The target is a STAS domain-containing protein.

Target sequence: MALQITYSAGVYEINGMLISKNGNTLKSHIEALMECSKGIVLSLNKVLEIDGEAVKSIMSLYEKARRNDKMFYIIGMKNKKVSEKFSSLNLNDILL

Starting minibinder sequence: PSANEEVIHSQIERAGLEVTPEIKEAAKRFVESVTADEFFDAMKEATKSREHMRKFIEFILAN

Co-folded model of the target and the binder:
């Protein structure tokens, strides 16, 4: 199952499987776009599966945004698979 | 709600303030009326303190 990214008005919505296979591709894509914007909202509400490596890639983006004074919000608390994965890595305070 | 509306709701809650149904409606109107850059500028200002968040809430309720 493929990873699908849609973008509108500062919001990146992720659909499908967010796994180690495609986490670095997501990271590279978002890094490029973050250079041209004041911030990013990353919505994981429609993610079907997520693994720890993908979360680590997202956290690398989060830390880069902080270093570059960019706003970076991660939405997904209402997606049980996402919230459980973030919680298992002690990152639930990051997830909105 | 849209992702940007969810950001507003969550940031209000994290400031220790209540998110009422009236505030949810105001947040929706705000998100629909601004560009992405305006949204991020507003959130950066609002999250500076609880008092900045109160002023943001008052502003969106007035519109």
């Amino acid at each position: 199952m493929a990873l699908q990214i849609t973008y509108s008005a500062g919001v990146y919505e992720i659909n499908g499987m967010l796994i180690s296979k495609n986490g670095n591709t997501l990271k590279s894509h978002i890094e490029a776009l973050m250079e041209c914007s004041k911030g990013i909202v990353l919505s994981l509400n429609k993610v079907l599966e997520i693994d720890g490596e993908a979360v680590k890639s997202i956290m690398s983006l989060y830390e880069k945004a902080r270093r570059n004074d960019k706003m970076f919000y991660i939405i997904g608390m209402k997606n049980k698979k996402v919230s459980e994965k973030f919680s298992s890595l002690n990152l639930n305070d990051i997830l909105l | 709600p849209s992702a940007n509306e969810e950001v507003i709701h969550s940031q209000i809650e994290r400031a220790g303030l209540e998110v009422t149904p009236e505030i949810k409606e105001a947040a929706k109107r705000f998100v629909e009326s601004v560009t992405a850059d305006e949204f991020f500028d507003a959130m950066k200002e609002a999250t500076k303190s609880r008092e900045h968040m109160r002023k943001f809430i008052e502003f969106i309720l007035a519109n």

All structures and binding effects described here are computed predictions rather than measurements.

## Design 1: Ala36 to Phe

Binder Ala36, which lies in helix 3 against target Ala9, is changed to Phe. According to the structural model, this greatly decreases binding. The variant cannot be placed on the target with confidence, so its contacts are unknown, but the ring may be too large for a space that suits a methyl group. The starting sequence remains the parent.

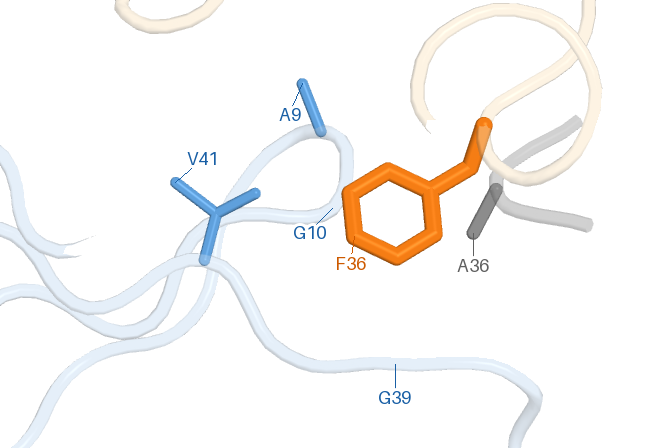
Ala36 to Phe beside target Ala9, Gly10, Gly39 and Val41, with the old side chain gray, the new one orange and target residues blue. Here and below, any dashes link polar atoms that lie close in one sampled model; the text counts only contacts that most of the models share.

## Design 2: Thr47 to Glu

Binder Thr47, further along helix 3 and only grazing target Tyr73, becomes Glu. The variant's predicted affinity increases greatly, and it becomes the parent. Glu47 rests against Tyr73 and hydrogen bonds to it, probably because the longer side chain brings a carboxylate within reach of the hydroxyl. Binder Lys44 also gains a hydrogen bond to the backbone of target Asp69, while binder Met43 eases away from Tyr73.

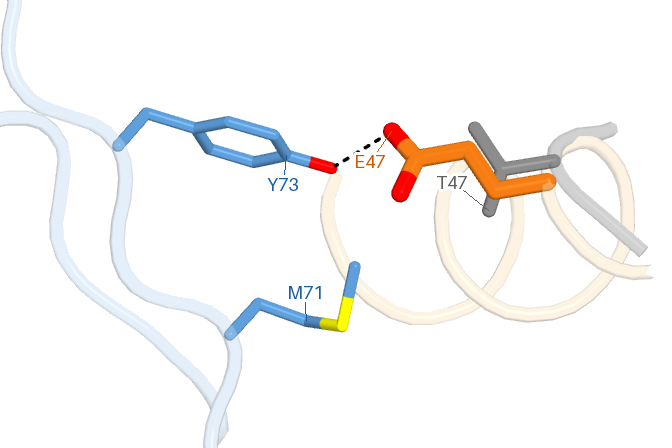
Thr47 to Glu, with target Met71 and Tyr73.

## Design 3: Glu47 to Leu

The binder's new Glu47, hydrogen bonded to target Tyr73, is replaced by Leu. This is likely a large setback, and Glu is retained. Leu only brushes target Met71 and Tyr73. Binder Asp37 loses its hydrogen bond to the backbone of target Lys38, although binder Glu6 gains one to target Asn45. Taken with Thr, the result suggests that position 47 needs both reach and a polar tip.

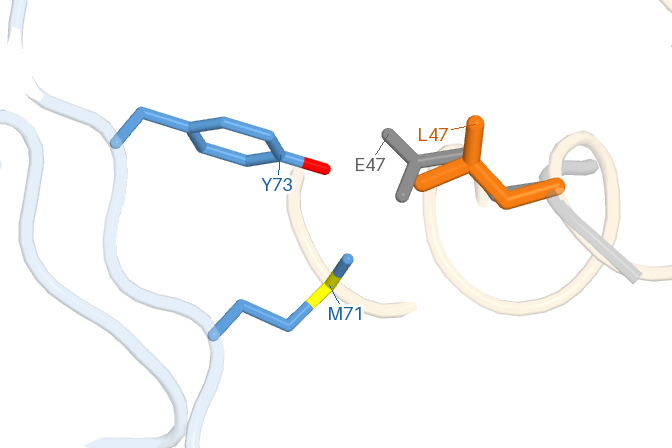
Glu47 to Leu, with target Met71 and Tyr73.

## Design 4: Val7 to Ala

Val7, in binder helix 1, sits against target Val41, Tyr73 and Ile75 and is shortened to Ala. There is reason to expect that binding is neither stronger nor weaker, so the parent stands. Ala7 keeps only Tyr73, but binder Phe39 and Met43 settle against that ring, and binder Glu6 hydrogen bonds to target Asn45. These gains may offset the lost nonpolar contact.

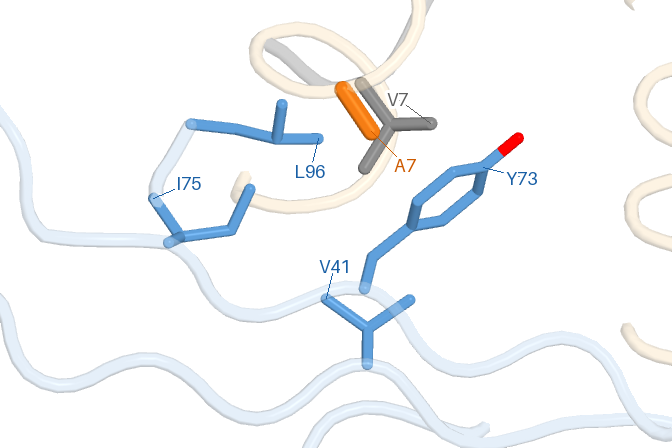
Val7 to Ala among target Val41, Tyr73, Ile75 and Leu96.

## Design 5: Arg14 to Met, Phe40 to Leu, Asp41 to Leu

Binder Arg14 becomes Met, while Phe40 and Asp41 both become Leu. In the parent, Arg14 hydrogen bonds to the target backbone at Asp93 and Leu95 and lies against Leu96. Phe40 contacts target Lys38, Gly39, Ile40, Val41, Met71 and Tyr73, and Asp41 forms a salt bridge with Lys38.

Modelled binding decreases sharply, and none of the substitutions is kept. Met14 lacks the backbone bonds, Leu40 no longer reaches target Ile40 or Val41, and Leu41 touches Lys38 without pairing with its charge. Binder Val7 and Lys44 also lose contacts. Any of these losses could contribute.

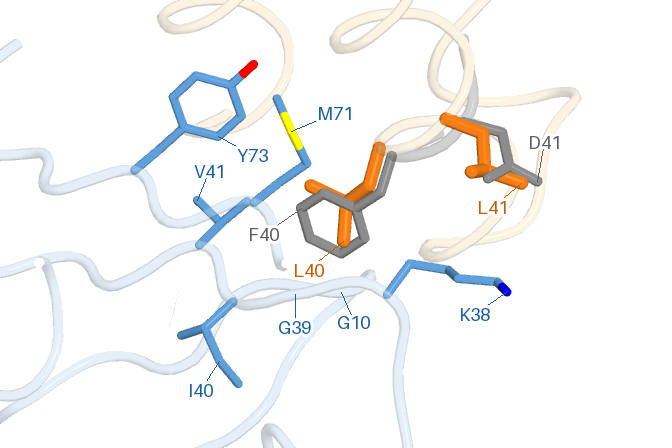
Phe40 to Leu and Asp41 to Leu, with target Lys38 through Val41, Met71 and Tyr73.

## Design 6: Asp37 to Ser

Asp37 of binder helix 3, which leans on target Lys38 and hydrogen bonds to its backbone, is changed to Ser. Predicted affinity is maintained, and the parent is unchanged. Ser37 still hydrogen bonds to Lys38, suggesting that the negative charge is dispensable here.

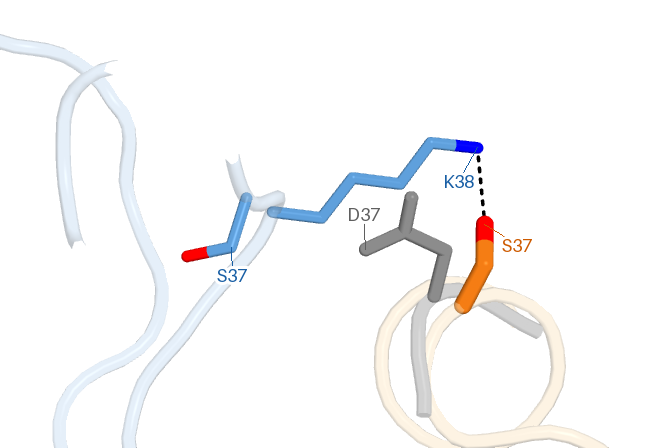
Asp37 to Ser, with target Ser37 and Lys38.

## Design 7: Asn4 to Lys, His9 to Ile, Glu51 to Ser

This design combines Asn4 to Lys and His9 to Ile in binder helix 1 with Glu51 to Ser in helix 4. Of the old residues, only Asn4 has a steady contact, a hydrogen bond to the backbone of target Ala9. The combination is likely an improvement, and all three substitutions pass into the parent.

Lys4 keeps the hydrogen bond and lays its long side chain against target Ala9 and Val11, while binder Phe40 gains contact with target Gly10. Neither Ile9 nor Ser51 engages the target steadily. The added packing is a plausible cause, but the gain cannot be assigned to one substitution.

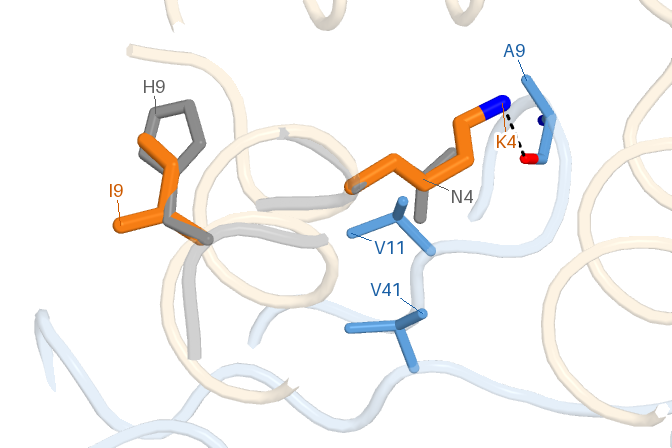
Asn4 to Lys and His9 to Ile, with target Ala9, Val11 and Val41.

## Design 8: Phe40 to Thr

Binder Phe40, now contacting target Gly10, Lys38 through Val41, Met71 and Tyr73, is replaced by Thr. There is reason to expect much weaker binding, and Phe stays. Thr40 reaches only Lys38 and Met71, and is presumably too short and polar to cover the surface that the ring occupies.

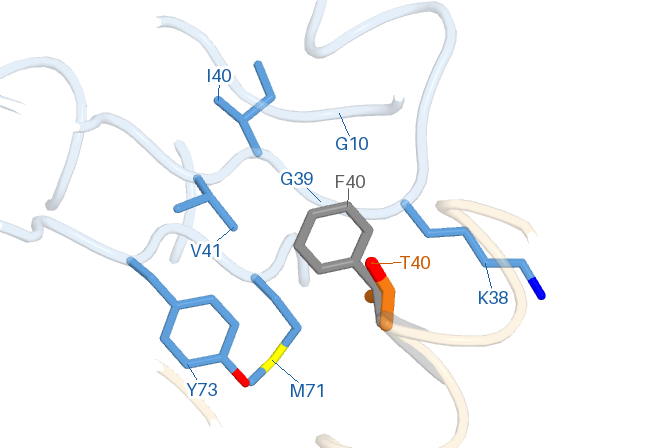
Phe40 to Thr, with target Gly10, Lys38 through Val41, Met71 and Tyr73.

## Design 9: Lys44 to Arg

Lys44 in binder helix 3, which forms a salt bridge with target Asp69 and lies along Met71, becomes Arg. According to the structural model, binding is essentially unaffected, so Lys is kept. Arg44 preserves both interactions and adds packing and a backbone hydrogen bond at Asp69. Either long, positively charged side chain appears sufficient.

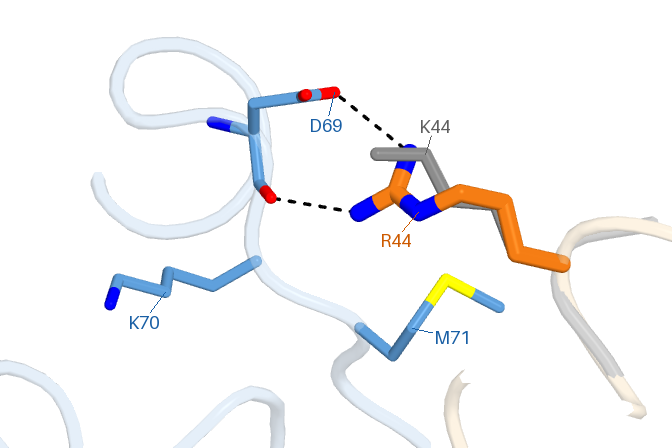
Lys44 to Arg, with target Asp69, Lys70 and Met71.

## Design 10: Lys4 to Met, Asp37 to His, Phe40 to Asn

Binder Lys4 and Asp37, hydrogen bonded to the target backbone at Ala9 and Lys38 respectively, become Met and His. Phe40, with its broad contact around target Val41 and Met71, becomes Asn. Predicted affinity falls steeply, and the parent is retained. No reliable arrangement of the complex emerges. A small amide in place of the ring is a plausible cause, though the other substitutions may contribute.

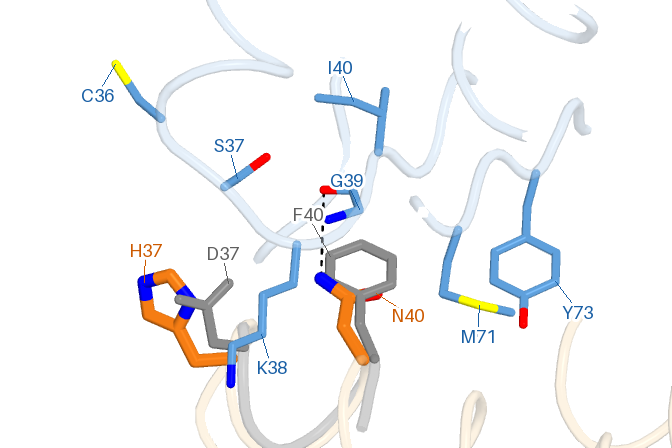
Phe40 to Asn and Asp37 to His, with target Cys36 through Ile40, Met71 and Tyr73.

## Design 11: Asp37 to Asn

Binder Asp37, the backbone partner of target Lys38, is exchanged for its neutral counterpart, Asn. This is likely a wash and is not carried forward. Asn37 reproduces both the hydrogen bond and the packing, again implying that charge matters little at this position.

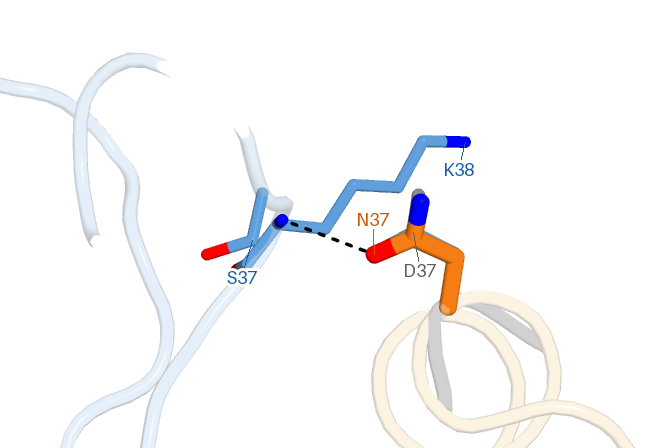
Asp37 to Asn, with target Ser37 and Lys38.

## Design 12: Met43 to Phe

Met43 of binder helix 3, in marginal contact with target Met71 and Tyr73, is changed to Phe. Binding is expected to be weaker, and Met remains. The ring engages those residues no better. Binder Phe40 loses target Gly10, while binder Gln11 gains target Leu96. The rigid side chain may shift the helices, but the contacts do not clearly explain the result.

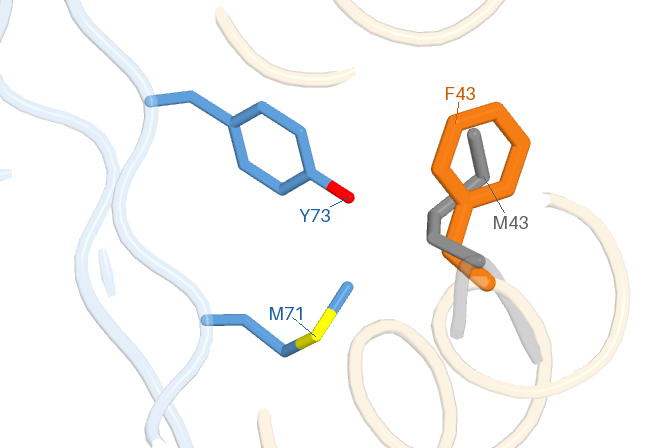
Met43 to Phe, with target Met71 and Tyr73.

## Design 13: Phe40 to Leu

Binder Phe40, which spans target Gly10, Lys38 through Val41, Met71 and Tyr73, now becomes Leu with no accompanying substitution. In the model this greatly decreases binding, and the parent stands. Leu40 misses Gly10, Ile40 and Val41, and binder Val7, Ala36 and Asp37 also lose interactions. Hydrophobicity alone therefore seems insufficient without the ring's size and flat shape. This substitution could by itself account for the outcome of design 5.

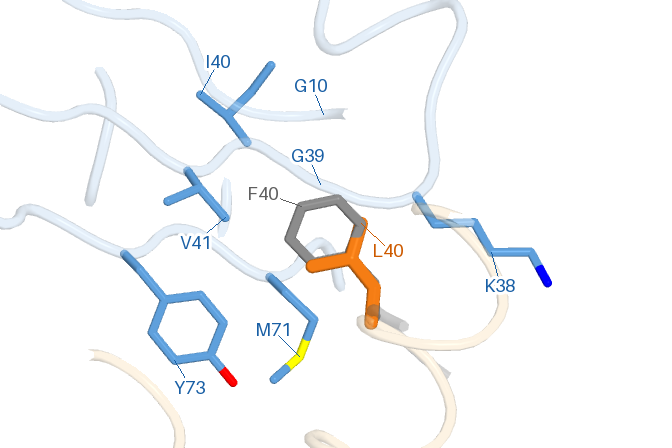
Phe40 to Leu, with target Gly10, Lys38 through Val41, Met71 and Tyr73.

## Design 14: Lys4 to Asp, Lys44 to Arg, Glu47 to Thr

Binder Lys4, lying on target Ala9 and Val11, becomes Asp; Lys44, paired with target Asp69, becomes Arg; and Glu47, bonded to target Tyr73, reverts to Thr. The variant's computed affinity decreases greatly, and it is set aside.

Arg44 keeps the salt bridge, but Asp4 and Thr47 lack the former hydrogen bonds and only skim the target. Binder Ala36, Asp37 and Phe40 lose contacts too. Designs 2 and 9 point to the reversion rather than Arg44, with an unknown contribution from Asp4.

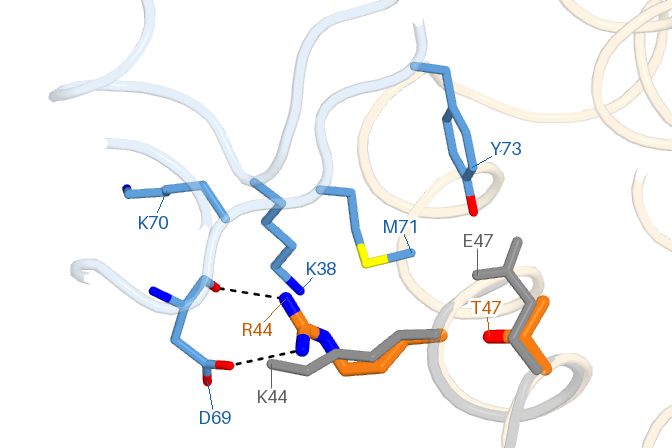
Lys44 to Arg and Glu47 to Thr, with target Asp69, Met71 and Tyr73.

## Design 15: Val7 to Thr, Ser10 to Val, Phe40 to Lys

Binder Val7, against target Val41, Tyr73 and Ile75, becomes Thr, and Ser10, against target Leu96, becomes Val. Phe40, which shares Val41 and Tyr73 with Val7, becomes Lys. The set is likely a major setback and is not adopted. The model finds no dependable binding orientation. Burying a charge in the ring's place would probably be costly, although that effect is not isolated here.

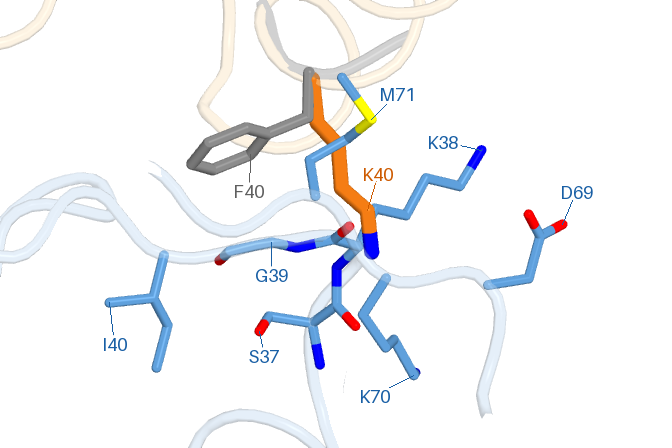
Phe40 to Lys, with the variant overlaid on the parent's pose, near target Ser37 through Ile40 and Asp69 through Met71.

## Design 16: Asp37 to Pro

Binder Asp37, hydrogen bonded to the backbone of target Lys38, is replaced by Pro. There is reason to expect about the same binding, and Asp is retained. Pro37 touches Lys38 without the hydrogen bond, so even that bond appears optional. Proline often disrupts helices but may be tolerated this early in helix 3.

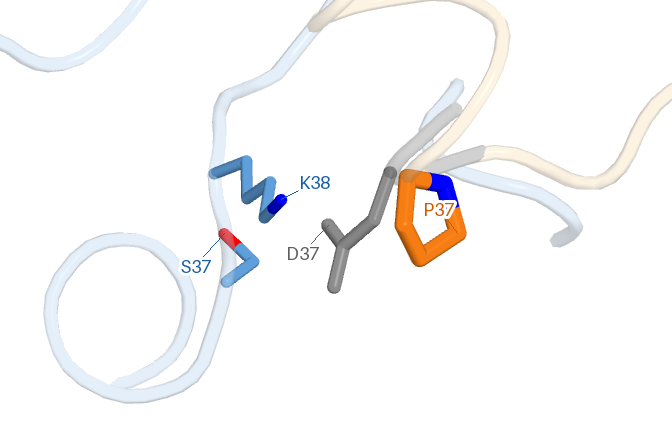
Asp37 to Pro, with target Ser37 and Lys38.

## Design 17: Lys4 to Phe, Glu6 to Phe, Lys44 to Ile

Binder Lys4 and Glu6, hydrogen bonded to target Ala9 and Asn45 respectively, both become Phe, while Lys44, paired with target Asp69, becomes Ile. According to the structural model, binding decreases, and the parent is kept.

Phe4 meets target Gly10, Val11 and Val41, Phe6 meets Ile75 and Leu96, and Ile44 retains Met71. The polar interactions at these positions disappear, however, and binder Val7, Ala36 and Phe40 lose some packing. The new nonpolar contacts apparently do not make up the difference.

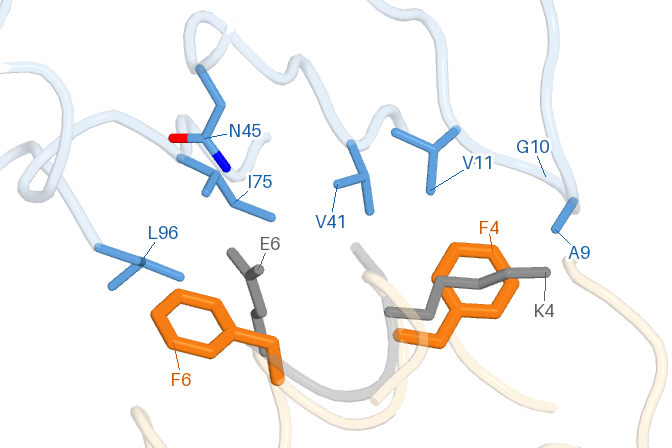
Lys4 to Phe and Glu6 to Phe, with target Ala9, Val11, Val41, Asn45, Ile75 and Leu96.

## What the target favors

The best binder overall is design 7, which carries Asn4 to Lys, His9 to Ile, Thr47 to Glu and Glu51 to Ser. It is predicted to bind far better than the starting sequence, with a confidently modelled interface.

Final sequence: PSAKEEVIISQIERAGLEVTPEIKEAAKRFVESVTADEFFDAMKEAEKSRSHMRKFIEFILAN

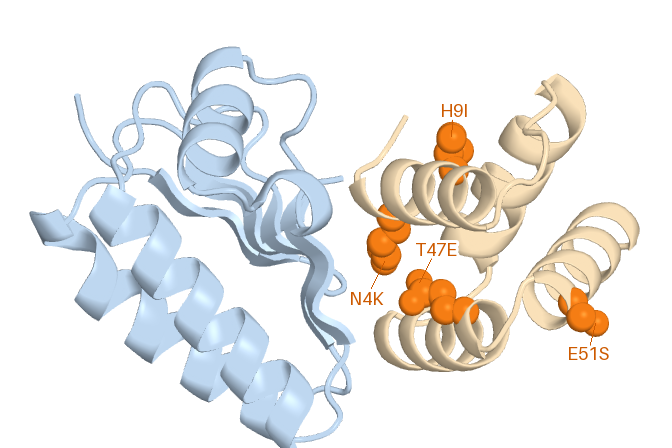
The final complex, with the target pale blue, the binder pale orange and side chains that differ from the start as orange spheres.

The predictions favor an interface built on binder helix 3. Position 40 calls for Phe, whose ring covers target Gly10, Lys38 through Val41, Met71 and Tyr73, and position 47 for Glu, which can hydrogen bond to Tyr73. Either Lys or Arg at position 44 pairs with target Asp69, and a small residue appears to suit position 36. In helix 1, the best design has Lys4, Glu6 and Arg14, each combining hydrogen bonding with packing, although these were only varied alongside other positions. There is more freedom at binder position 7, which accepts Ala, and at position 37, which accepts Ser, Asn or Pro.

The predictions disfavor smaller or nonaromatic residues at binder position 40, Thr or Leu at 47, and Phe at 36 or 43. They also argue against trading several hydrogen bonds and salt bridges for hydrophobic bulk.